Target, a YlbF family regulator from Oceanidesulfovibrio: MPRSNALKTLLEDAARSVRDHETAARVALERGEKSAYLSALVAKCELLEDLPDQIDALPEEDALPGLGRAREAALSMSRRASQALSLESPFFMANLLYPEHYEEGQQNELEVLIDELFS

Starting nanobody, numbered sequentially along the chain: EVQLLESGGGLVQPGGSLRLSCAASGRTSGIKIMGWFRQAPGKGREFVATIILLVGSAYYGDSVKGRFTISRDNSKNTAYLQMNSLRAEDTAVYYCAAGGFRPGRGNSTKGYDYWGQGTQVTVSS

The two are predicted to dock like this:
């Protein structure tokens, strides 16, 4: 049901967009394209910075399951994205959503949240 | 194949400075990140610093933040670690590492494909 899963759709779209920006950043890095690399990382961070507002803009038809948890997580991600942007740090931008022990192929923090809420 | 050669280690008094160098040779086009780790006797390798070569973006371990500076010279395929205000607890073998950059692995040994032989740094009063 689209309305009962509006939060899920929003978060899944955000997670896919994060991965698309990260792929663009990786391709730019491989090609030595400094401006494209930085732009892709900024786009990732701005998406996450805006996520709490996107959650708040969801239709309020009924209480959405997990909305409170999702909003708290999104606020945490947004604050860290804002910090990375303020520091102008490509390292922090690239590592946003990834813990120190992250291994390639594992879910990132946003993808883990989606599974926590909707699996 | 990539080979990493560290230099610049030695004996220094507390409060002193040293500058380590790590020169990369071979098929270096795939190297996107270089970093330094250290290993004190009886301990595992500890993250010291890392740098994204394309943009010069650096990140430091908490124990060295503010005292150590990582830099690079891409024309020489070389990374440098300037170590200031050295303390006895900085005594270790310092290893250069290099690889392709991946999220979440810049401060983990698993994020690096190539390693140097190590250079000894001893801080002794």
């Amino acid at each position: 049901m689209p309305r009962s899963n509006a939060l899920k759709t929003l978060l899944e779209d955000a997670a896919r967009s994060v991965r698309d920006h990260e792929t663009a950043a990786r391709v730019a890095l491989e090609r030595g394209e400094k401006s494209a690399y930085l732009s892709a990382l900024v786009a990732k961070c701005e998406l996450l910075e805006d996520l709490p507002d996107q959650i708040d803009a969801l239709p309020e038809e009924d209480a959405l399951p997990g909305l409170g948890r999702a909003r708290e997580a999104a606020l945490s991600m947004s604050r860290r994205a804002s910090q990375a942007l303020s520091l102008e740090s490509p390292f922090f931008m690239a590592n946003l959503l990834y813990p120190e022990h992250y291994e390639e192929g594992q879910q990132n923090e946003l993808e883990v949240l989606i599974d926590e809420l909707f699996s | 194949e990539v080979q990493l050669l560290e230099s610049g280690g030695g004996l220094v008094q507390p409060g002193g400075s040293l500058r380590l160098s790590c020169a990369a040779s071979g098929r270096t086009s795939g190297i996107k990140i270089m970093g330094w780790f250290r290993q004190a006797p009886g301990k595992g390798r500890e993250f010291v610093a890392t740098i994204i070569l394309l943009v010069g973006s650096a990140y430091y371990g908490d124990s060295v933040k503010g005292r150590f500076t990582i830099s690079r010279d891409n024309s020489k395929n070389t990374a440098y670690l300037q170590m200031n205000s050295l303390r006895a607890e900085d005594t270790a073998v310092y290893y250069c590492a290099a690889g392709g950059f991946r999220p979440g692995r810049g401060n983990s040994t698993k994020g690096y494909d190539y390693w140097g032989q190590g250079t000894q740094v001893t801080v002794s009063s």

The site combined helical target residues, including Leu29, Tyr37 and Pro90 to Asn95, with a loop running on from Tyr98. The binder's CDR2 lay against the helices, with Thr50, Ile52, Ser57 and Tyr59 gathered around target Phe91. CDR3 reached from target Leu29 to the acidic loop residues Glu100, Glu103 and Glu104. All structures and binding changes here came from a prediction model's assessment of each variant, and none was measured.

## Trial 1: Position 101

Phe101Leu in CDR3 sharply decreased predicted affinity. The phenylalanine had packed against target Leu29, Phe91 and Ala94, whereas the variant could not be placed with confidence. Leucine is also hydrophobic, but probably could not fill the space of a broad, flat ring.

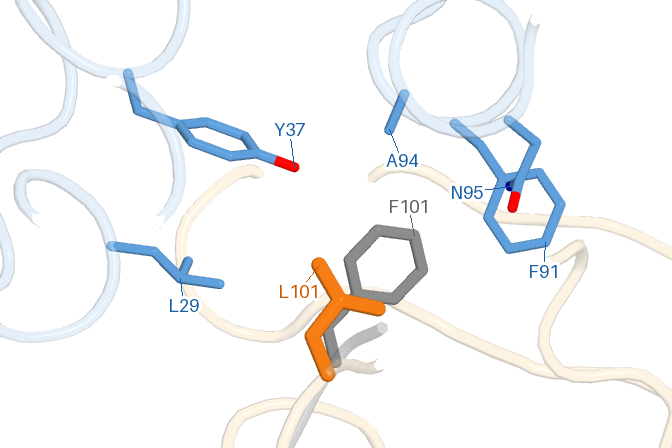
Phe101Leu near target Leu29, Phe91 and Ala94, with the old side chain gray, the new one orange and target residues blue. Throughout, dashed lines are the polar contacts of just the one model drawn; the discussion ignores those that don't recur across predictions.

## Trial 2: Position 29

Ser29Asp in CDR1 improved the modelled interface and became the running best. Neither residue made steady contact with the target, and binder Phe101 lost its packing on target Phe91, so the contacts did not explain the gain.

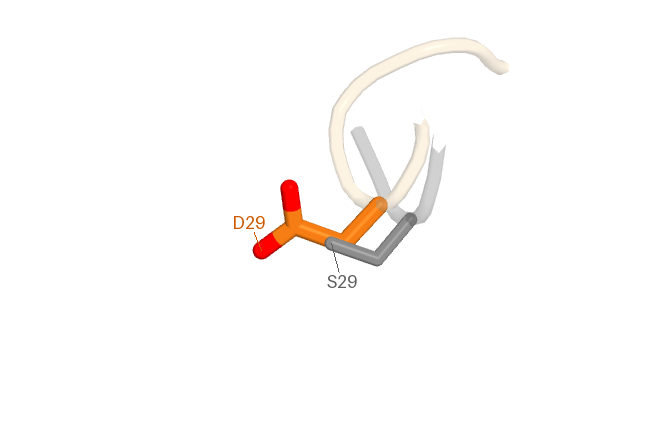
Ser29Asp, with no target residue close enough to draw.

## Trial 3: Position 105

The calculation strongly disfavored Arg105Ser in CDR3. Arginine had hydrogen-bonded to the backbone of target His101 and Tyr102, packed on Tyr102 and formed a salt bridge with Glu103. With serine, no reliable binding arrangement emerged, perhaps because it was too short to reach that loop.

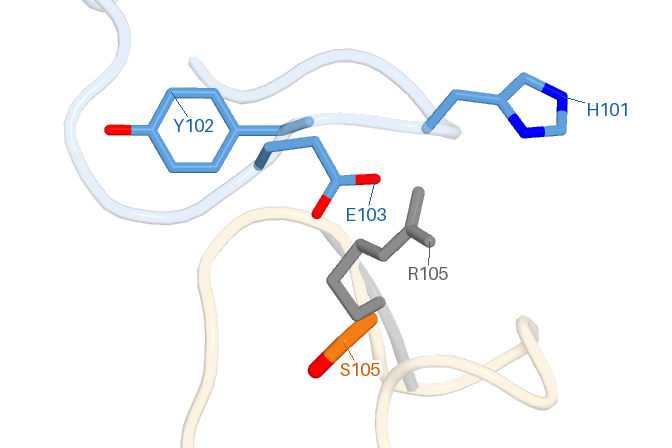
Arg105Ser laid onto the earlier pose, beside target His101, Tyr102 and Glu103.

## Trial 4: Positions 59, 103 and 107

With Tyr59Val in CDR2 and Pro103Leu and Asn107Ser in CDR3, the modelled interaction got much weaker. Binder Tyr59 had packed on target Phe91 and Phe92, but valine found no steady partner. Position 103 left target Tyr98 and only grazed Leu38, Val42, Leu85 and Met93, while position 107 moved its hydrogen bond from Glu100 to Glu46. The binder had evidently shifted, and no single substitution could be blamed.

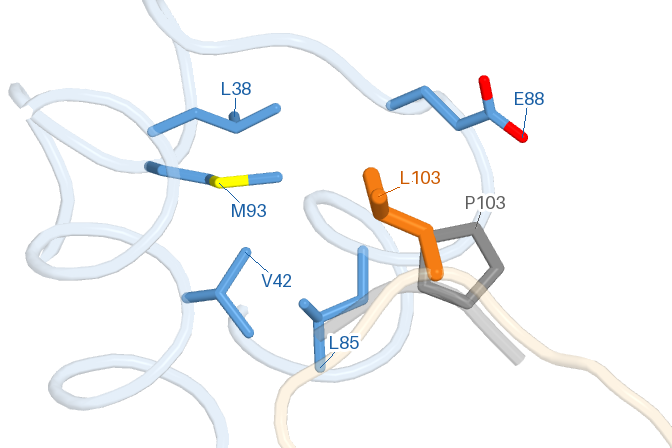
Pro103Leu, with the old binder laid onto the new pose, near target Leu38, Val42, Leu85 and Met93.

## Trial 5: Positions 59, 101 and 104

Predicted affinity fell steeply with Tyr59Asn, Phe101Met and Gly104Ala. The binder's Asn59 still touched target Phe91 and Phe92, but Met101 gave up Leu29 and Ala94, and Ala104 lacked glycine's backbone hydrogen bond to Asn95. Binder Asn107 also lost its bond to target Glu100. CDR3 seemed to have loosened, possibly through loss of the ring or of glycine's backbone freedom.

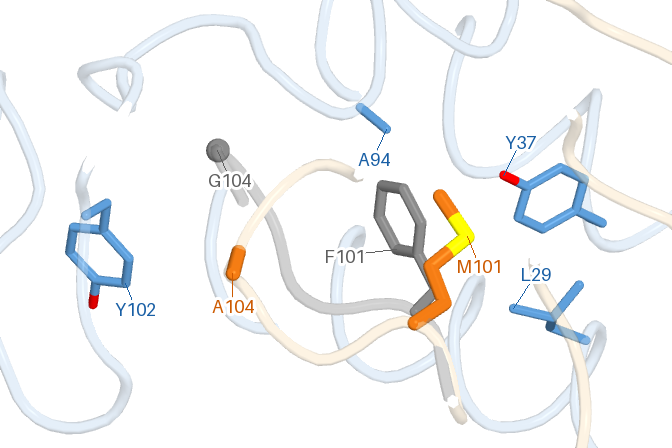
Gly104Ala and Phe101Met, with the old binder laid onto the new pose, near target Leu29, Tyr37, Ala94 and Tyr102.

## Trial 6: Position 52

Ile52Val in CDR2 made the modelled interface deteriorate severely. Isoleucine had rested on target Phe91, and the valine variant had no dependable placement. Sensitivity to a single methylene group suggested a close fit against that ring.

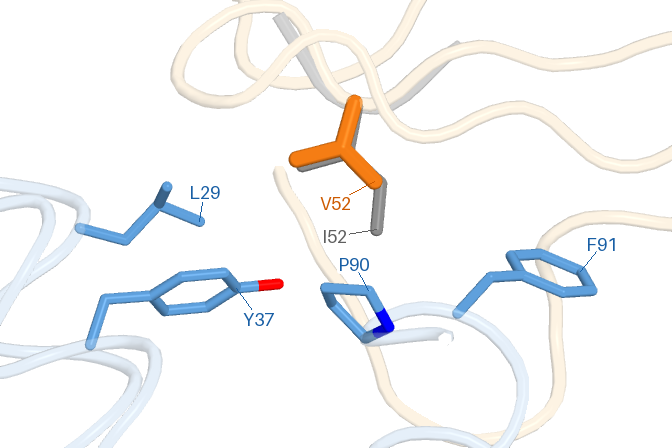
Ile52Val near target Leu29, Tyr37, Pro90 and Phe91.

## Trial 7: Position 57

Ser57Asn in CDR2 was heavily disfavored by the calculation. Serine had packed on target Pro90 and hydrogen-bonded to the backbone of Phe91, while asparagine left the pose uncertain. An amide can also form hydrogen bonds, but may have been too bulky so near the target's main chain.

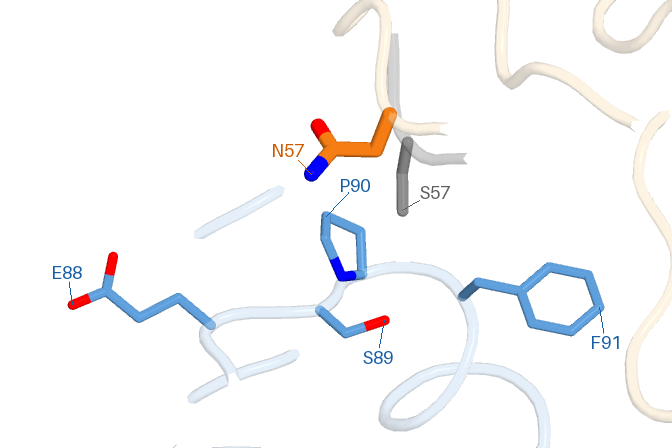
Ser57Asn beside target Glu88, Ser89, Pro90 and Phe91.

## Trial 8: Position 56

Predicted affinity increased with Gly56Ser, which joined Ser29Asp in the running best. Neither residue at this CDR2 position touched the target consistently. Serine may have steadied the loop between binder Val55 and Ser57, though no contact change showed this.

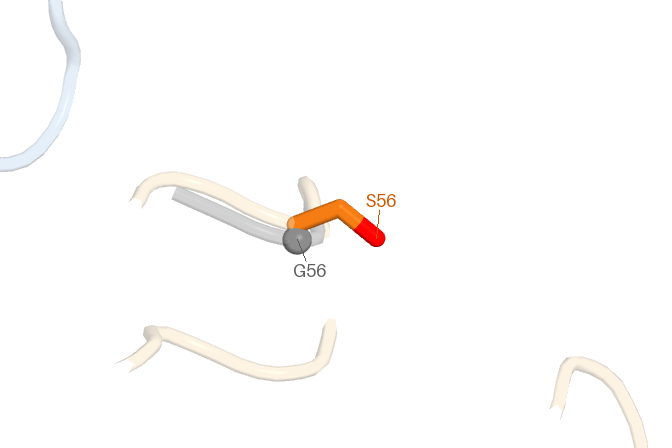
Gly56Ser, with no target residue within drawing range.

## Trial 9: Position 105

Arg105Ser, now on the updated running best, weakened the modelled interaction. Arginine's hydrogen bond to the target Tyr102 backbone and its salt bridge with Glu103 gave way to a glancing contact with Asn95. Binder Lys110 picked up a salt bridge to Glu103, which may have made the loss milder than in trial 3.

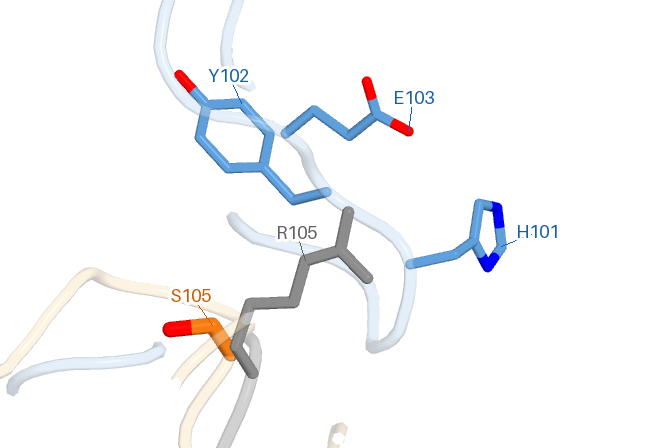
Arg105Ser beside target His101, Tyr102 and Glu103.

## Trial 10: Positions 101, 104 and 108

The modelled interface deteriorated greatly under Phe101Leu, Gly104Phe and Ser108Tyr in CDR3. Binder Phe104 kept the backbone bond to target Asn95, and Tyr108 added packing and a hydrogen bond with His101. However, Leu101 left Leu29 and Ala94 and merely brushed Arg26. Binder Ser57 lost its bond to target Phe91, and the Glu103 salt bridge passed from binder Arg105 to Lys110. The result echoed trial 1, although the other substitutions may have contributed.

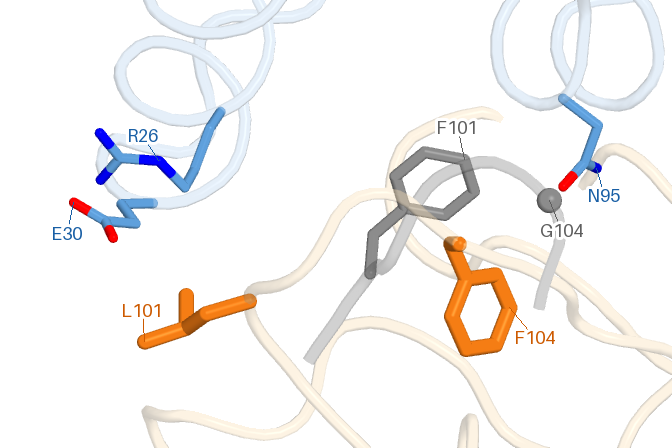
Gly104Phe and Phe101Leu, with the old binder laid onto the new pose, near target Arg26, Glu30 and Asn95.

## Trial 11: Positions 101, 104 and 106

Phe101Leu, Gly104Asp and Gly106Ser together brought a large decrease in predicted affinity. Binder Leu101 touched target Arg26 and Leu29 but missed Ala94. Asp104 traded the Asn95 bond for packing on Tyr98, which binder Pro103 lost, and Ser106 settled against Phe91. Binder Arg105 lost both polar links to the target loop. New contacts, including a salt bridge from binder Arg102 to target Glu104, apparently could not compensate.

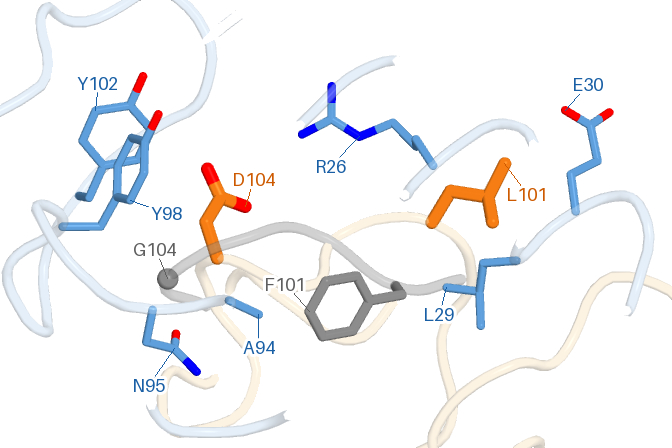
Gly104Asp and Phe101Leu, with the old binder laid onto the new pose, near target Leu29, Ala94, Asn95 and Tyr98.

## Trial 12: Position 107

Asn107Leu left predicted affinity about unchanged and was not kept. Leucine preserved asparagine's packing on target Glu100 and added Phe91, a suitably hydrophobic partner. Meanwhile binder Arg105 lost its links to target Tyr102 and Glu103, so gain and loss may have cancelled.

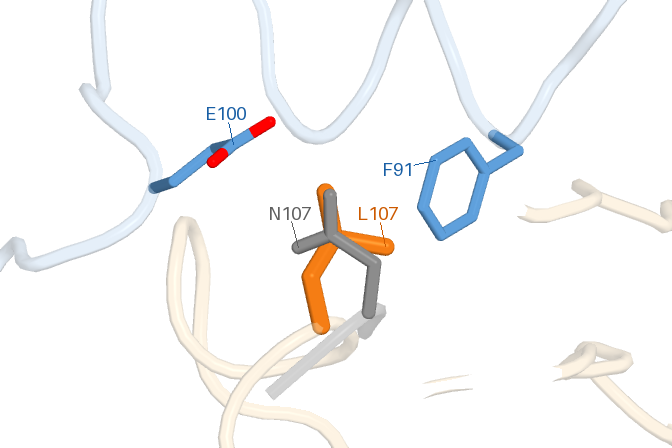
Asn107Leu beside target Phe91 and Glu100.

## Trial 13: Positions 103, 107 and 108

The modelled interaction became far weaker with Pro103Ala, Asn107Pro and Ser108Gly. Binder Ala103 lost proline's packing on target Tyr98, while Pro107 stayed on Glu100 and Gly108 skimmed it. Binder Arg105 again lost its polar links, although Ile52 gained packing and Gly106 bonded to target Asn95. Moving a proline and adding a glycine plausibly reshaped CDR3, but the effects could not be separated.

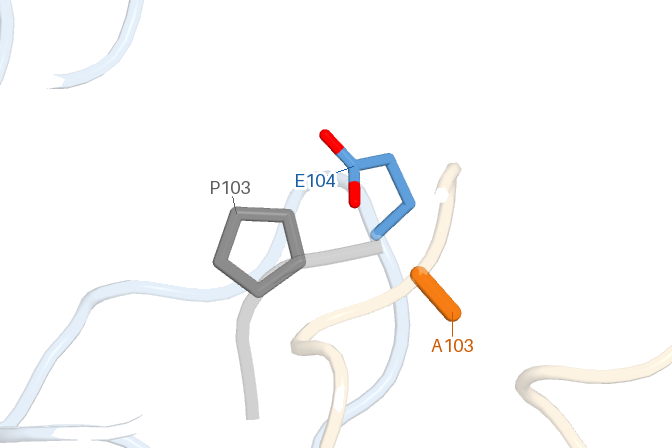
Pro103Ala, with the old binder laid onto the new pose, near target Glu104.

## Trial 14: Position 52

The calculation was essentially indifferent to Ile52Phe, and the running best stood. The pose changed, however: instead of target Phe91, the new ring packed on target Gln54, Ala57 and Leu58. The similar outcome therefore gave no evidence that the original site could accommodate phenylalanine.

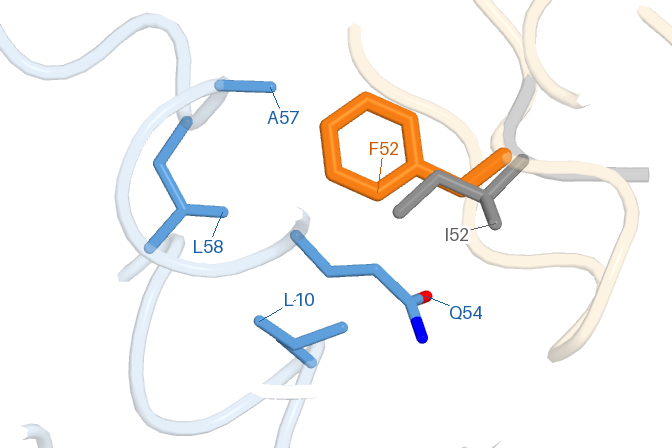
Ile52Phe, with the old binder laid onto the new pose, near target Gln54, Ala57 and Leu58.

## Trial 15: Positions 33, 105 and 107

Ile33Val in CDR1, with Arg105Asn and Asn107Leu in CDR3, strengthened the modelled interaction, and all three were carried forward. Position 33 remained without steady target contact. Binder Asn105 kept the backbone bond to target Tyr102 and packed on His101, while Lys110 took over the Glu103 salt bridge. Binder Leu107 only lightly touched target Phe91 and Glu100, and Pro103 gained packing on Tyr102. Asparagine may have suited position 105 by keeping the bond that serine lost, but the gain belonged to the combination.

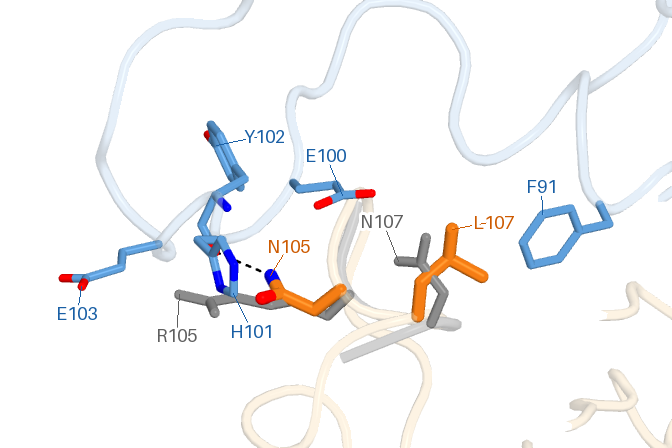
Arg105Asn and Asn107Leu near target Phe91, Glu100, His101, Tyr102 and Glu103.

## The resulting design

The best design overall: EVQLLESGGGLVQPGGSLRLSCAASGRTDGIKVMGWFRQAPGKGREFVATIILLVSSAYYGDSVKGRFTISRDNSKNTAYLQMNSLRAEDTAVYYCAAGGFRPGNGLSTKGYDYWGQGTQVTVSS

It carried Ser29Asp, Ile33Val, Gly56Ser, Arg105Asn and Asn107Leu. Its interface was confidently modelled, and its predicted affinity was far above that of the start.

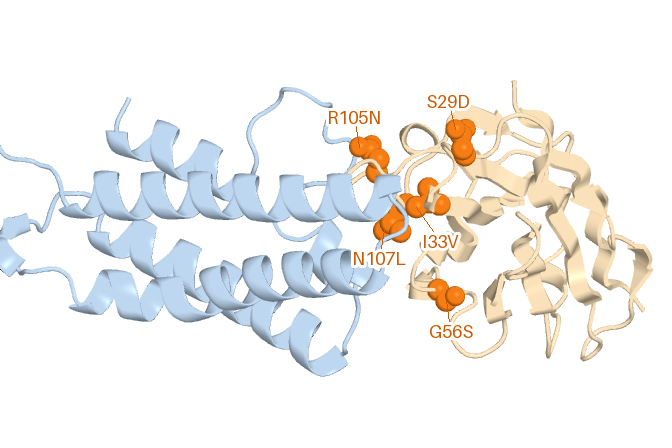
The final complex, with the target pale blue, the binder pale orange and side chains differing from the start as orange spheres.

On the target's helices, the predictions favored hydrophobic packing with closely matched side chains: binder Ile52 against Phe91, a small hydroxyl at 57 for the Phe91 backbone, and an aromatic Phe101 against Leu29 and Ala94. Binder Leu54 and Val55 covered the Tyr37 region, but were never varied. Tyr59, Pro103 and Gly104 looked worth keeping, though they were changed only in combinations.

At the target's loop, the predictions favored a side chain at binder position 105 able to hydrogen-bond to the Tyr102 backbone, and a positive partner for Glu103, which Lys110 could supply. Positions 29 and 56 offered gains without direct contact, and 107 tolerated leucine. The changes to avoid were valine at 52, asparagine at 57, serine at 105 and loss of the ring at 101.